Student: An arginine on a helix, one turn from an aspartate, stands out at this site on whacked, a TBC1 domain family member from Drosophila melanogaster.

The target reads: MATAPRSLDTISLCSTVSSCPDRNGFYGGFQRTDKPKEPLSKAQIIAREKKWLYMIDNWSIYMSKNYKKIRDRCRKGIPKSVRPKAWFYLSGAYLLKKKNPNVYNELLEKPGNPTTIEEIKKDKHRQFPFHEMFLDEQKVGQIELFNVLKAYSIYNPKVGFCQAQAPIAAFLLMHLPAEDAFWVFVSVCDVYLQDYFIPGLEVIQNDAGILEGLLKKTCPPVYRHLQKHKVEPLLYMTDWFLCAMTRTLPWETLLRVWDCFLAEGIRVIFKVALVIIGASLSRHKVRKTCTGLCETLAVLRSPEEHIVEEEFIINNMMRLNLRVEDFQIEHTRQKARRAKQKAQQEAESSGSGNGHRRNMPTL

The starting nanobody reads: QVQLQESGGGLVQPGGSLRLSCAASGFTFSEYWMSWVRQAPGEGREWVSSIRGSGGSTYYADSVKGRFTIARDNVKNTLYLLMDSLKSDDTAVYYCAKDSEYFLGDFDYWGQGTQVTVSS

The predicted pose of the binder on its target:
């Protein structure tokens, strides 16, 4: 069920309820914002715009010698007027386009795989939450969406087309001209979400395990609740990760998360997911009402409005006590777990296998 | 009206096999994720497996990986669960569930279920 749009000016944060939670917990571990953030003045906006334009004009120097400044400015939020150009540079798409000046147009002239083309046509006509948020250029946007997805399917035939890609492409087209959006899309699919869309979906399954391990560290009572009710992480995180939150977050929050995501990579998606899971299930009273699988999933699928607000998400993801090493530890654990599962699966197949069943496609 | 009808359950011995089927109608079957969910006596519901509308992607709970195979026939509007190497812990009512177009775990429509009993 879609929720009503929110305004920062109307946010009644839970300031009346708590002294802050202790430093581990949320009550937690997730702190609510007591007051709405003051809007920036016109002069403050102009000053930030000038700093961003200067960084863009000197991009290679900033990326090589002062990446922390790029990251910190992304965390503050990229001014609306410069955000499309900033995303083009943050993603590395400017280099891809420069190195491939005719490739997008050449791809558009090719016919494409007929089966893939039909999948794209069906999916672009289905509802996207963001499509209804945009102006009358929706028909032009549909043509451009088809073109970007077709071009990508030819560009990377190992992937072809995955339904989760359509909301990402549509989101980029709302900010950038079609060819620029295409190269940002290539970067997101092939670098940021590397191998997420390859048949078999091994990477998203591994990342589901990493998320679960990080939840155990950051929100142990919530982790235990999910274990008790056998709520597997793929059931709630798959769309969050495959679509890079484009189908999950309200508009203003999504923009801010993407400002961080394009600077810092997939770890931002993990952190946002942890905030949503932890905040949604942190209260014991809420967990008590989640008596089984479906009740728990319903809460995670429809988080309370304050949880997905811009400042709540950004502030709490930065407050998570997670370091690069924490991700590395979980990655190593999941690699070992998968190796063990693969060995057990092979042993069971050799003992009782009917090969036809094992060869059913996963695509 | 969405309708889901499971069949293929029964009594089997440990190590045996069964194939469950779910006939679907009332929606464009090929556009939706479909799932199997089971419920053992006295326990909550447990997700078993899901398959994307196109059939291109499958997911399995850890407890069944390597033993169960989910499949779909979008021409016949039928979902399948092939269960091999059955264990007593697999005893449950198995439900076919229509999931959403994009999300796993929505489970908005369910069949009546089919009983699978694994006992020696």
């Amino acid at each position: 069920m879609a929720t009503a749009p929110r305004s920062l000016d109307t946010i009644s944060l839970c300031s009346t309820v708590s002294s802050c939670p202790d430093r581990n917990g949320f009550y937690g571990g997730f702190q609510r914002t007591d007051k709405p953030k003051e809007p920036l003045s016109k002069a403050q906006i102009i000053a930030r715009e000038k700093k961003w334009l200067y960084m863009i004009d000197n991009w290679s120097i900033y990326m090589s010698k002062n990446y922390k400044k790029i990251r910190d400015r992304c965390r503050k939020g990229i001014p609306k007027s410069v955000r499309p150009k900033a995303w083009f540079y943050l993603s590395g798409a400017y280099l891809l386009k420069k190195k491939n000046p005719n490739v997008y147009n050449e791809l558009l002239e090719k016919p494409g795989n007929p089966t893939t083309i039909e999948e794209i046509k069906k999916d672009k006509h289905r509802q996207f939450p963001f499509h209804e948020m945009f102006l009358d250029e929706q028909k032009v946007g549909q043509i451009e969406l088809f073109n970007v997805l077709k071009a990508y399917s030819i560009y990377n035939p190992k992937v072809g087309f995955c339904q989760a890609q359509a909301p990402i492409a549509a989101f980029l087209l709302m900010h950038l001209p079609a060819e620029d959006a295409f190269w940002v899309f290539v970067s997101v699919c092939d670098v940021y979400l590397q191998d997420y869309f390859i048949p078999g979906l091994e990477v998203i399954q591994n990342d589901a395990g990493i998320l679960e391990g990080l939840l155990k560290k950051t929100c142990p009572p919530v982790y235990r609740h999910l274990q008790k009710h056998k709520v597997e992480p793929l059931l709630y995180m798959t769309d969050w990760f495959l679509c890079a939150m484009t189908r999950t977050l309200p508009w203003e929050t999504l923009l801010r998360v993407w400002d961080c995501f394009l600077a810092e990579g997939i770890r931002v998606i993990f952190k946002v997911a942890l905030v949503i899971i932890g905040a949604s299930l942190s209260r014991h009273k809420v967990r008590k009402t989640c008596t089984g699988l479906c009740e728990t999933l319903a809460v995670l699928r429809s988080p309370e409005e304050h949880i997905v607000e811009e400042e709540f998400i950004i502030n709490n993801m930065m407050r998570l006590n997670l370091r690069v090493e924490d991700f590395q530890i979980e990655h190593t654990r999941q690699k070992a777990r998968r190796a063990k599962q693969k060995a057990q699966q092979e042993a069971e197949s050799s003992g009782s296998g009917n090969g036809h069943r094992r060869n059913m496609p996963t695509l | 009206q969405v309708q889901l009808q499971e069949s293929g359950g029964g009594l089997v011995q440990p190590g045996g096999s069964l194939r469950l089927s779910c006939a679907a109608s009332g929606f464009t079957f090929s556009e939706y994720w479909m799932s199997w969910v089971r419920q053992a006596p006295g326990e909550g519901r447990e997700w078993v497996s899901s398959i994307r509308g196109s059939g291109g992607s499958t997911y399995y709970a850890d407890s069944v990986k390597g033993r169960f195979t989910i499949a779909r026939d979008n021409v016949k509007n039928t979902l399948y669960l092939l269960m091999d190497s059955l264990k007593s812990d697999d005893t449950a009512v198995y439900y076919c569930a229509k999931d959403s177009e994009y999300f796993l775990g929505d489970f908005d429509y369910w069949g009546q279920g089919t009983q699978v009993t694994v006992s020696s």

Tutor: Nothing here is measured; every structure and effect on binding is a model's prediction. Each variant is compared with the parent, the best design so far.

Student: Does F107Y, in CDR3, strengthen binding?

Tutor: No, predicted binding stays equally poor. Neither design docks convincingly, so there are no contacts to interpret, and the start remains the parent.

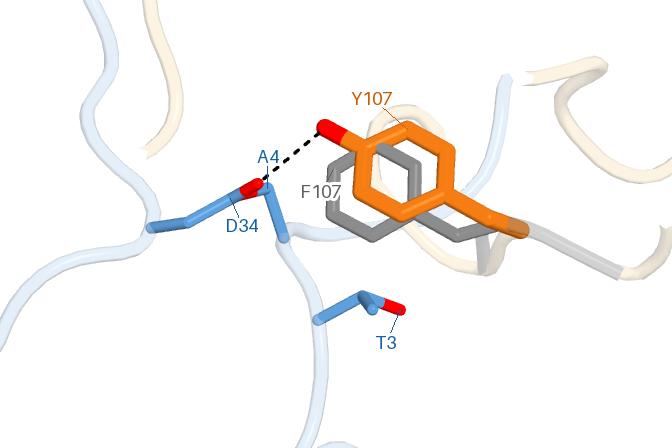
F107Y near target Thr3, Ala4 and Asp34, with the old binder overlaid on the new pose, the old side chain gray, the new orange and target residues blue. In every panel, a dashed line is a polar contact in that particular model; only those that persist from model to model count as bonds in the text.

Student: Could Y59W in CDR2, with D62K in the framework, boost affinity?

Tutor: Yes, the predicted gain is large, and both carry forward. The binder now has a credible pose. Its Trp59 rests against target Leu201, Ile204, Gln205, Leu234 and Thr238, a largely hydrophobic patch suited to a ring. Its Lys62 forms a salt bridge with target Glu212 and lies against Glu232, with a backbone hydrogen bond. Those acids might have repelled the old aspartate, but neither change is tested alone.

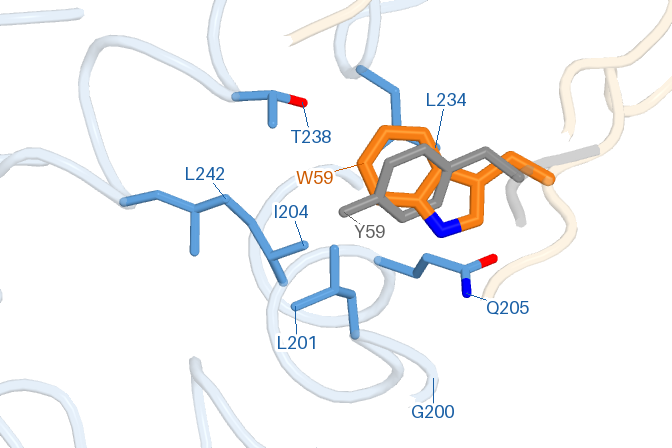
Y59W among target Leu201, Ile204, Gln205, Leu234 and Thr238.

Student: Is the CDR2 variant G53S, S54K, W59Y worse at binding than the parent?

Tutor: Yes, it is predicted to be worse, and is dropped. Binder Tyr59 keeps only target Gln205 and Leu234. Binder positions 53 and 54 had no stable partners, and now Lys54 merely grazes target Glu119. Reduced packing may contribute, though any of the changes could be responsible.

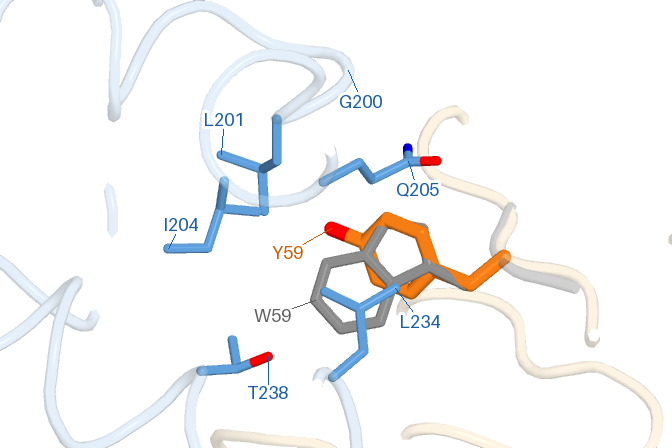
W59Y beside target Leu201, Gln205 and Leu234.

Student: Do G56Q and T58M in CDR2, with F107L, strengthen binding?

Tutor: No, modelled binding stays about the same, so the parent stands. Binder position 56 goes from brushing target Gly200 to lying against Pro199, while 58 still only skims Gln205. Binder Leu107 loses the ring's packing with target Leu297 and just reaches Leu293 and Arg301. Gains and losses may cancel.

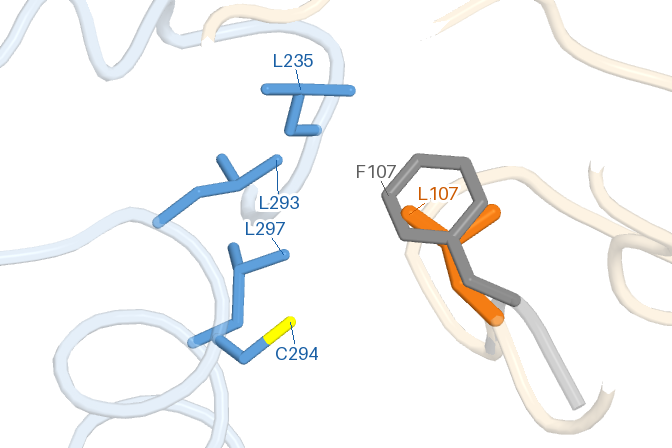
F107L near target Leu235, Leu293, Cys294 and Leu297.

Student: Could E31S, S57I and Y102T, one in each CDR, boost affinity?

Tutor: No, it is expected to stay level, and none is kept. Binder Ser31 gives up faint contacts with target Lys122 and Arg126. Binder Ile57 keeps target Leu201 but lacks the hydroxyl that bonded to Gly200's backbone. Binder Thr102 trades target Gln127, Gln163 and Arg247 for packing and a hydrogen bond with Arg126.

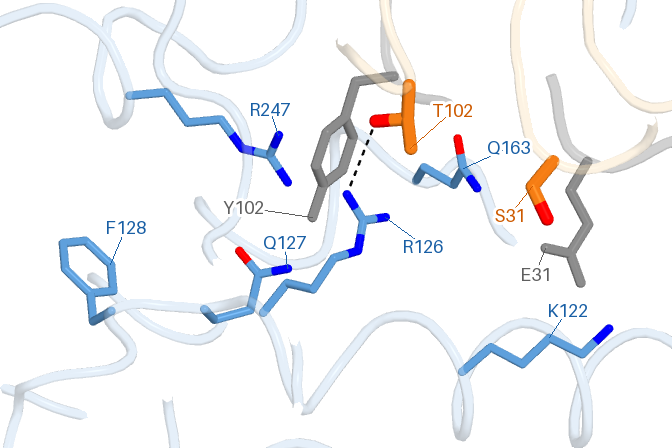
Y102T and E31S with target Lys122, Arg126, Gln127, Gln163 and Arg247.

Student: Is the CDR3 variant E101Y, Y102E, F103Y a worse binder than the parent?

Tutor: No, it is predicted to be slightly better, and becomes the parent. Binder position 101 exchanges a salt bridge to target Arg126 for hydrogen bonds to Asp123 and Arg126, with packing against both and Gln163. Binder Glu102 loses the ring's contacts but makes a backbone hydrogen bond with target Arg247. Binder Tyr103 stays on target Asp239, leaving Ala164, Thr238, Leu242 and Cys243 for Arg301. Tyrosine plausibly suits this polar surface, though the credit cannot be divided.

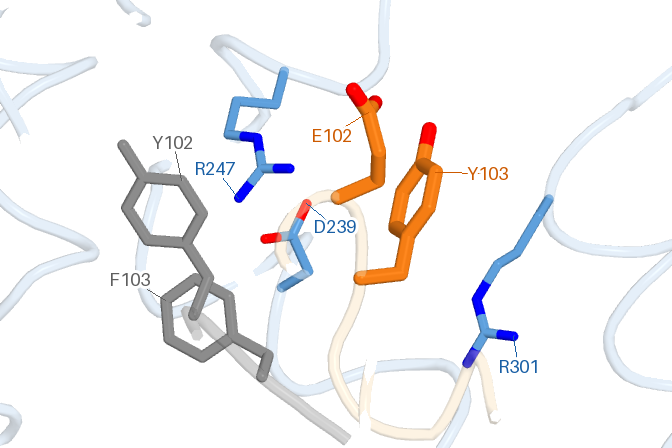
Y102E and F103Y near target Asp239, Arg247 and Arg301, with the old binder overlaid on the new pose.

Student: Does R52Y in CDR2, with E102F, strengthen binding?

Tutor: No, computed binding hardly moves, and the parent stays. Binder position 52 switches from target Leu201 to a hydrogen bond with Gln163. Binder Phe102 replaces its backbone bond with packing across target Asp9, Asp123, Arg126, Gln163 and Arg247. Packing lost elsewhere may offset this.

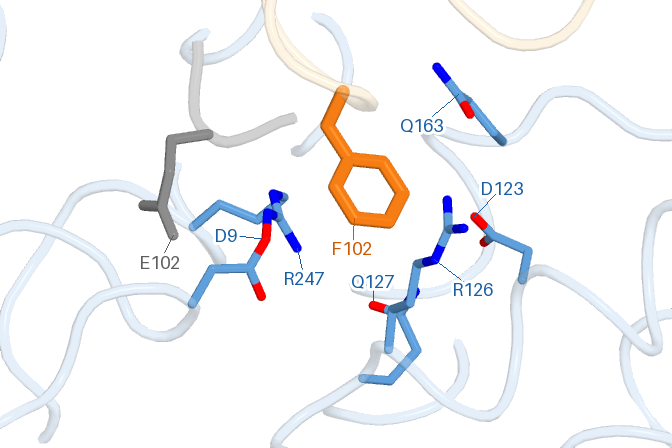
E102F among target Asp9, Asp123, Arg126, Gln163 and Arg247, with the old binder overlaid on the new pose.

Student: Could G56R, S57F and Y103K boost affinity?

Tutor: No, predicted affinity stays level while the pose shifts, and none is kept. Binder Arg56 bonds to the backbone of target Val159 and Phe161, beyond glycine's reach. Binder Phe57 covers target Cys162 and Leu201 but forfeits the Gly200 bond. Binder Lys103 leaves target Asp239 and sits by Arg301, a potentially repulsive pairing.

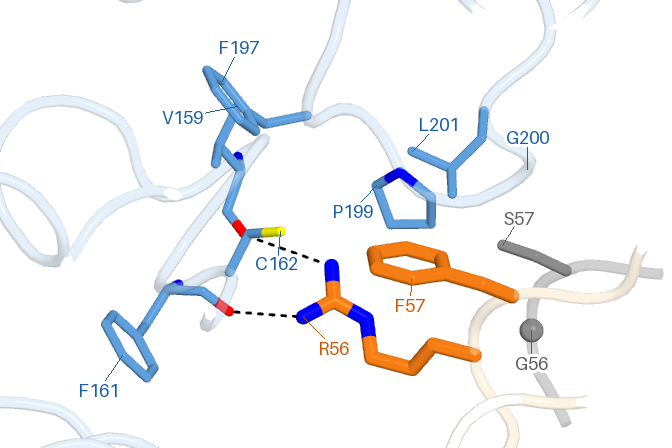
S57F and G56R near target Val159, Phe161, Cys162, Gly200 and Leu201.

Student: Is the E31D variant worse at binding than the parent?

Tutor: No, it is modelled as slightly better, and carries forward. The shorter acid keeps the salt bridge to target Lys122 but no longer packs there. Elsewhere, binder Asp84 gains a salt bridge with target Arg358. The local contacts do not explain the gain.

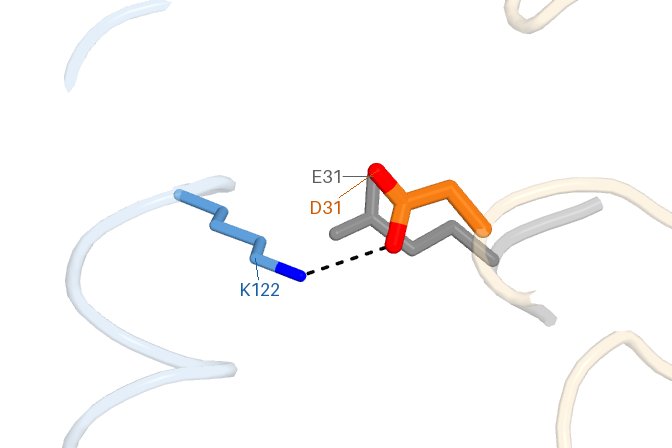
E31D beside target Lys122.

Student: Do D31E, W59Y and E102F strengthen binding?

Tutor: No, predicted binding gets slightly weaker, so the parent stands. Binder Glu31 moves its salt bridge to target Arg126. Binder Tyr59 loses target Thr238 but bonds to Leu201's backbone. Binder Phe102 lies against target Arg126 and Arg247, sacrificing the salt bridge and backbone bond that this parent's glutamate makes with Arg247. No single cause is isolated.

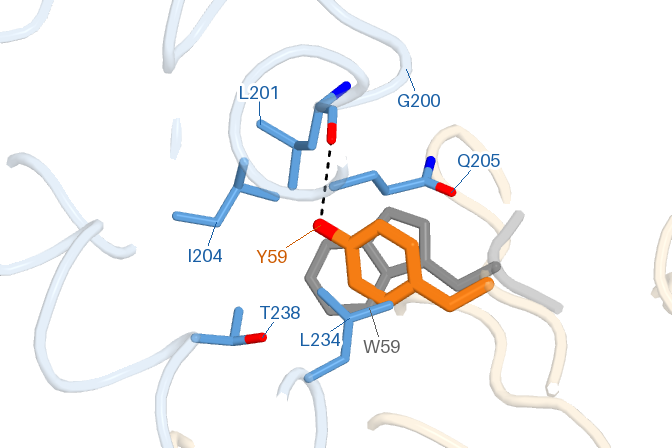
W59Y with target Leu201, Ile204, Gln205, Leu234 and Thr238.

Student: Could D31E and W59Y with Y103R boost affinity?

Tutor: Yes, a gain is predicted, and this becomes the parent. Binder Glu31 again pairs with target Arg126, and binder Tyr59 retains target Ile204, Gln205 and Leu234. Where tyrosine lay against target Asp239, binder Arg103 forms a salt bridge, despite the target's positive Arg247 nearby. Binder Arg52 gains a hydrogen bond to target Gln163, and binder Asp106 a salt bridge to target Arg301. Since the other two changes also appeared in the previous variant, Arg103 seems the likeliest contributor, though position 102 differs too.

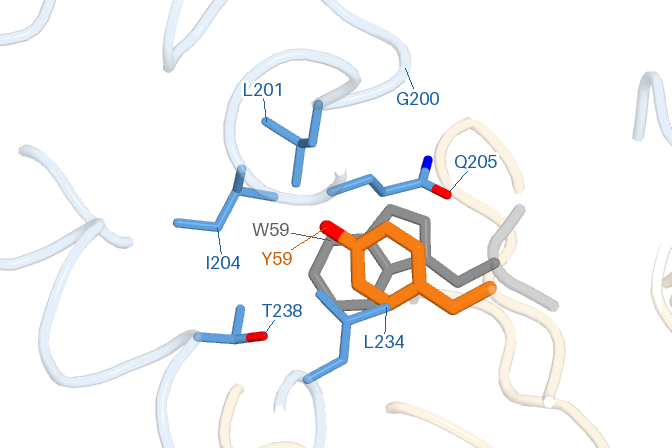
W59Y near target Ile204, Gln205 and Leu234.

Student: Is the Y59F, E102L, Y109S variant a worse binder than the parent?

Tutor: No, it is computed to be equivalent, and is not kept. Binder Phe59 holds target Gln205 and Leu234 and swaps Ile204 for Leu201, suggesting the hydroxyl is dispensable. Binder Leu102 adds target Ala164 and Arg247 to its Gln163 contact. Position 109, in CDR3, has no stable partner either way.

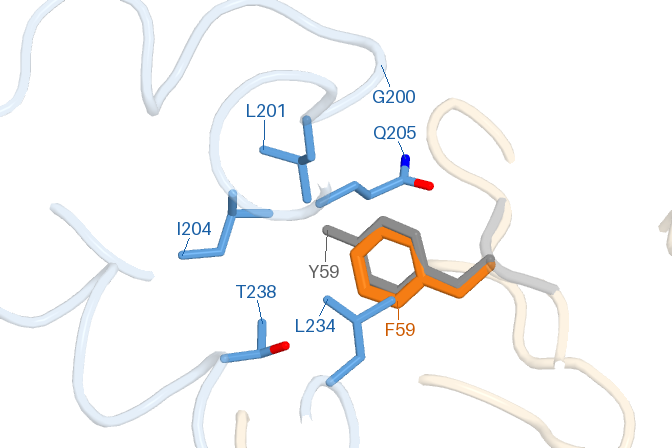
Y59F among target Leu201, Ile204, Gln205 and Leu234.

Student: Does E102F alone strengthen binding?

Tutor: No, binding is predicted to weaken slightly, so glutamate stays. The ring leaves target Gln163 for Arg126, Gln127 and Arg247, and binder Arg52 loses its bond to Gln163. That bond also disappears in the level Leu102 variant, so the contacts do not fully explain the decline.

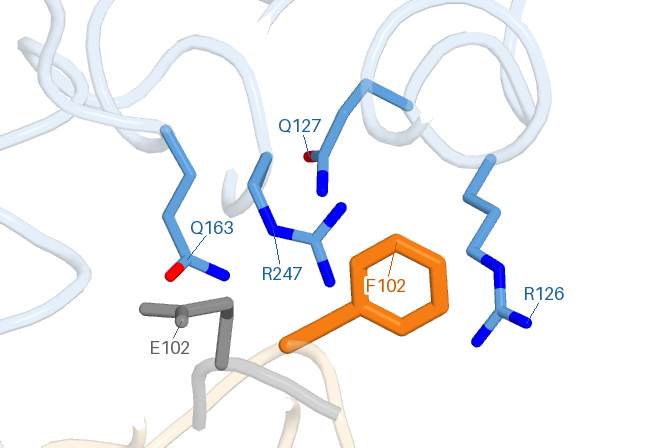
E102F near target Arg126, Gln127, Gln163 and Arg247.

Student: Could S30E in CDR1, with E31D and E102W, boost affinity?

Tutor: No, it is expected to stay level, and the parent remains. Binder position 30, previously free, grazes target Lys122, and binder Asp31 bridges to target Lys122 as well as Arg126. Binder Trp102 leaves target Gln163 to spread over Arg126, Gln127, Pro167 and Arg247. Hydrogen bonds lost from binder Arg52 and Gly56 may cancel any benefit.

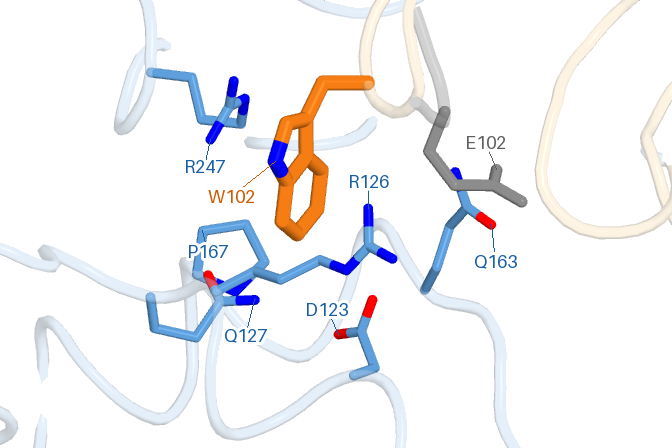
E102W among target Arg126, Gln127, Gln163, Pro167 and Arg247.

Student: Which design is best overall?

Tutor: The one that introduced Arg103, predicted to bind far better than the start, with a confidently modelled interface. Its net changes are D62K, E101Y, Y102E and F103R.

It reads: QVQLQESGGGLVQPGGSLRLSCAASGFTFSEYWMSWVRQAPGEGREWVSSIRGSGGSTYYAKSVKGRFTIARDNVKNTLYLLMDSLKSDDTAVYYCAKDSYERLGDFDYWGQGTQVTVSS

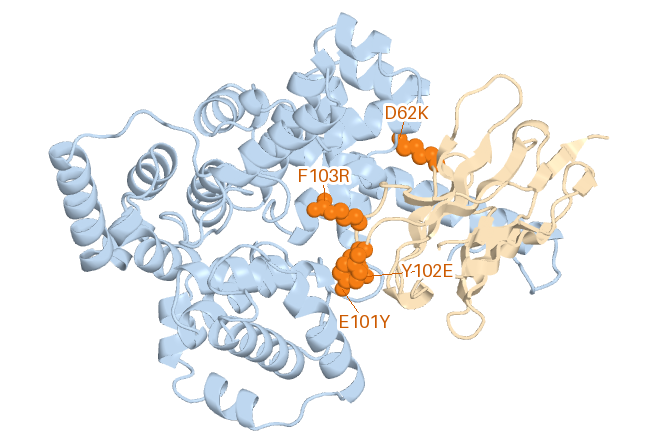
The final complex, with the target pale blue, the binder pale orange and side chains that differ from the start as orange spheres.

Student: What does this target want from a binder?

Tutor: The predictions favor matched charges around an aromatic contact. On the binder, that means Lys62 facing target Glu212, Arg103 facing target Asp239, Asp106 facing target Arg301, and an acid at 31 for target Lys122 or Arg126. A ring at binder position 59 covers the patch around target Leu234, and it need not be tryptophan. Binder Tyr101 offers packing and hydrogen bonding around target Asp123 and Arg126, while binder Leu104 and Phe107 meet target leucines. Most of these preferences are inferred from grouped changes or contacts alone.

The predictions lean against phenylalanine in place of binder Glu102, and show no reward for extra bulk at 56 to 58. Touching more of the target does not by itself improve predicted binding.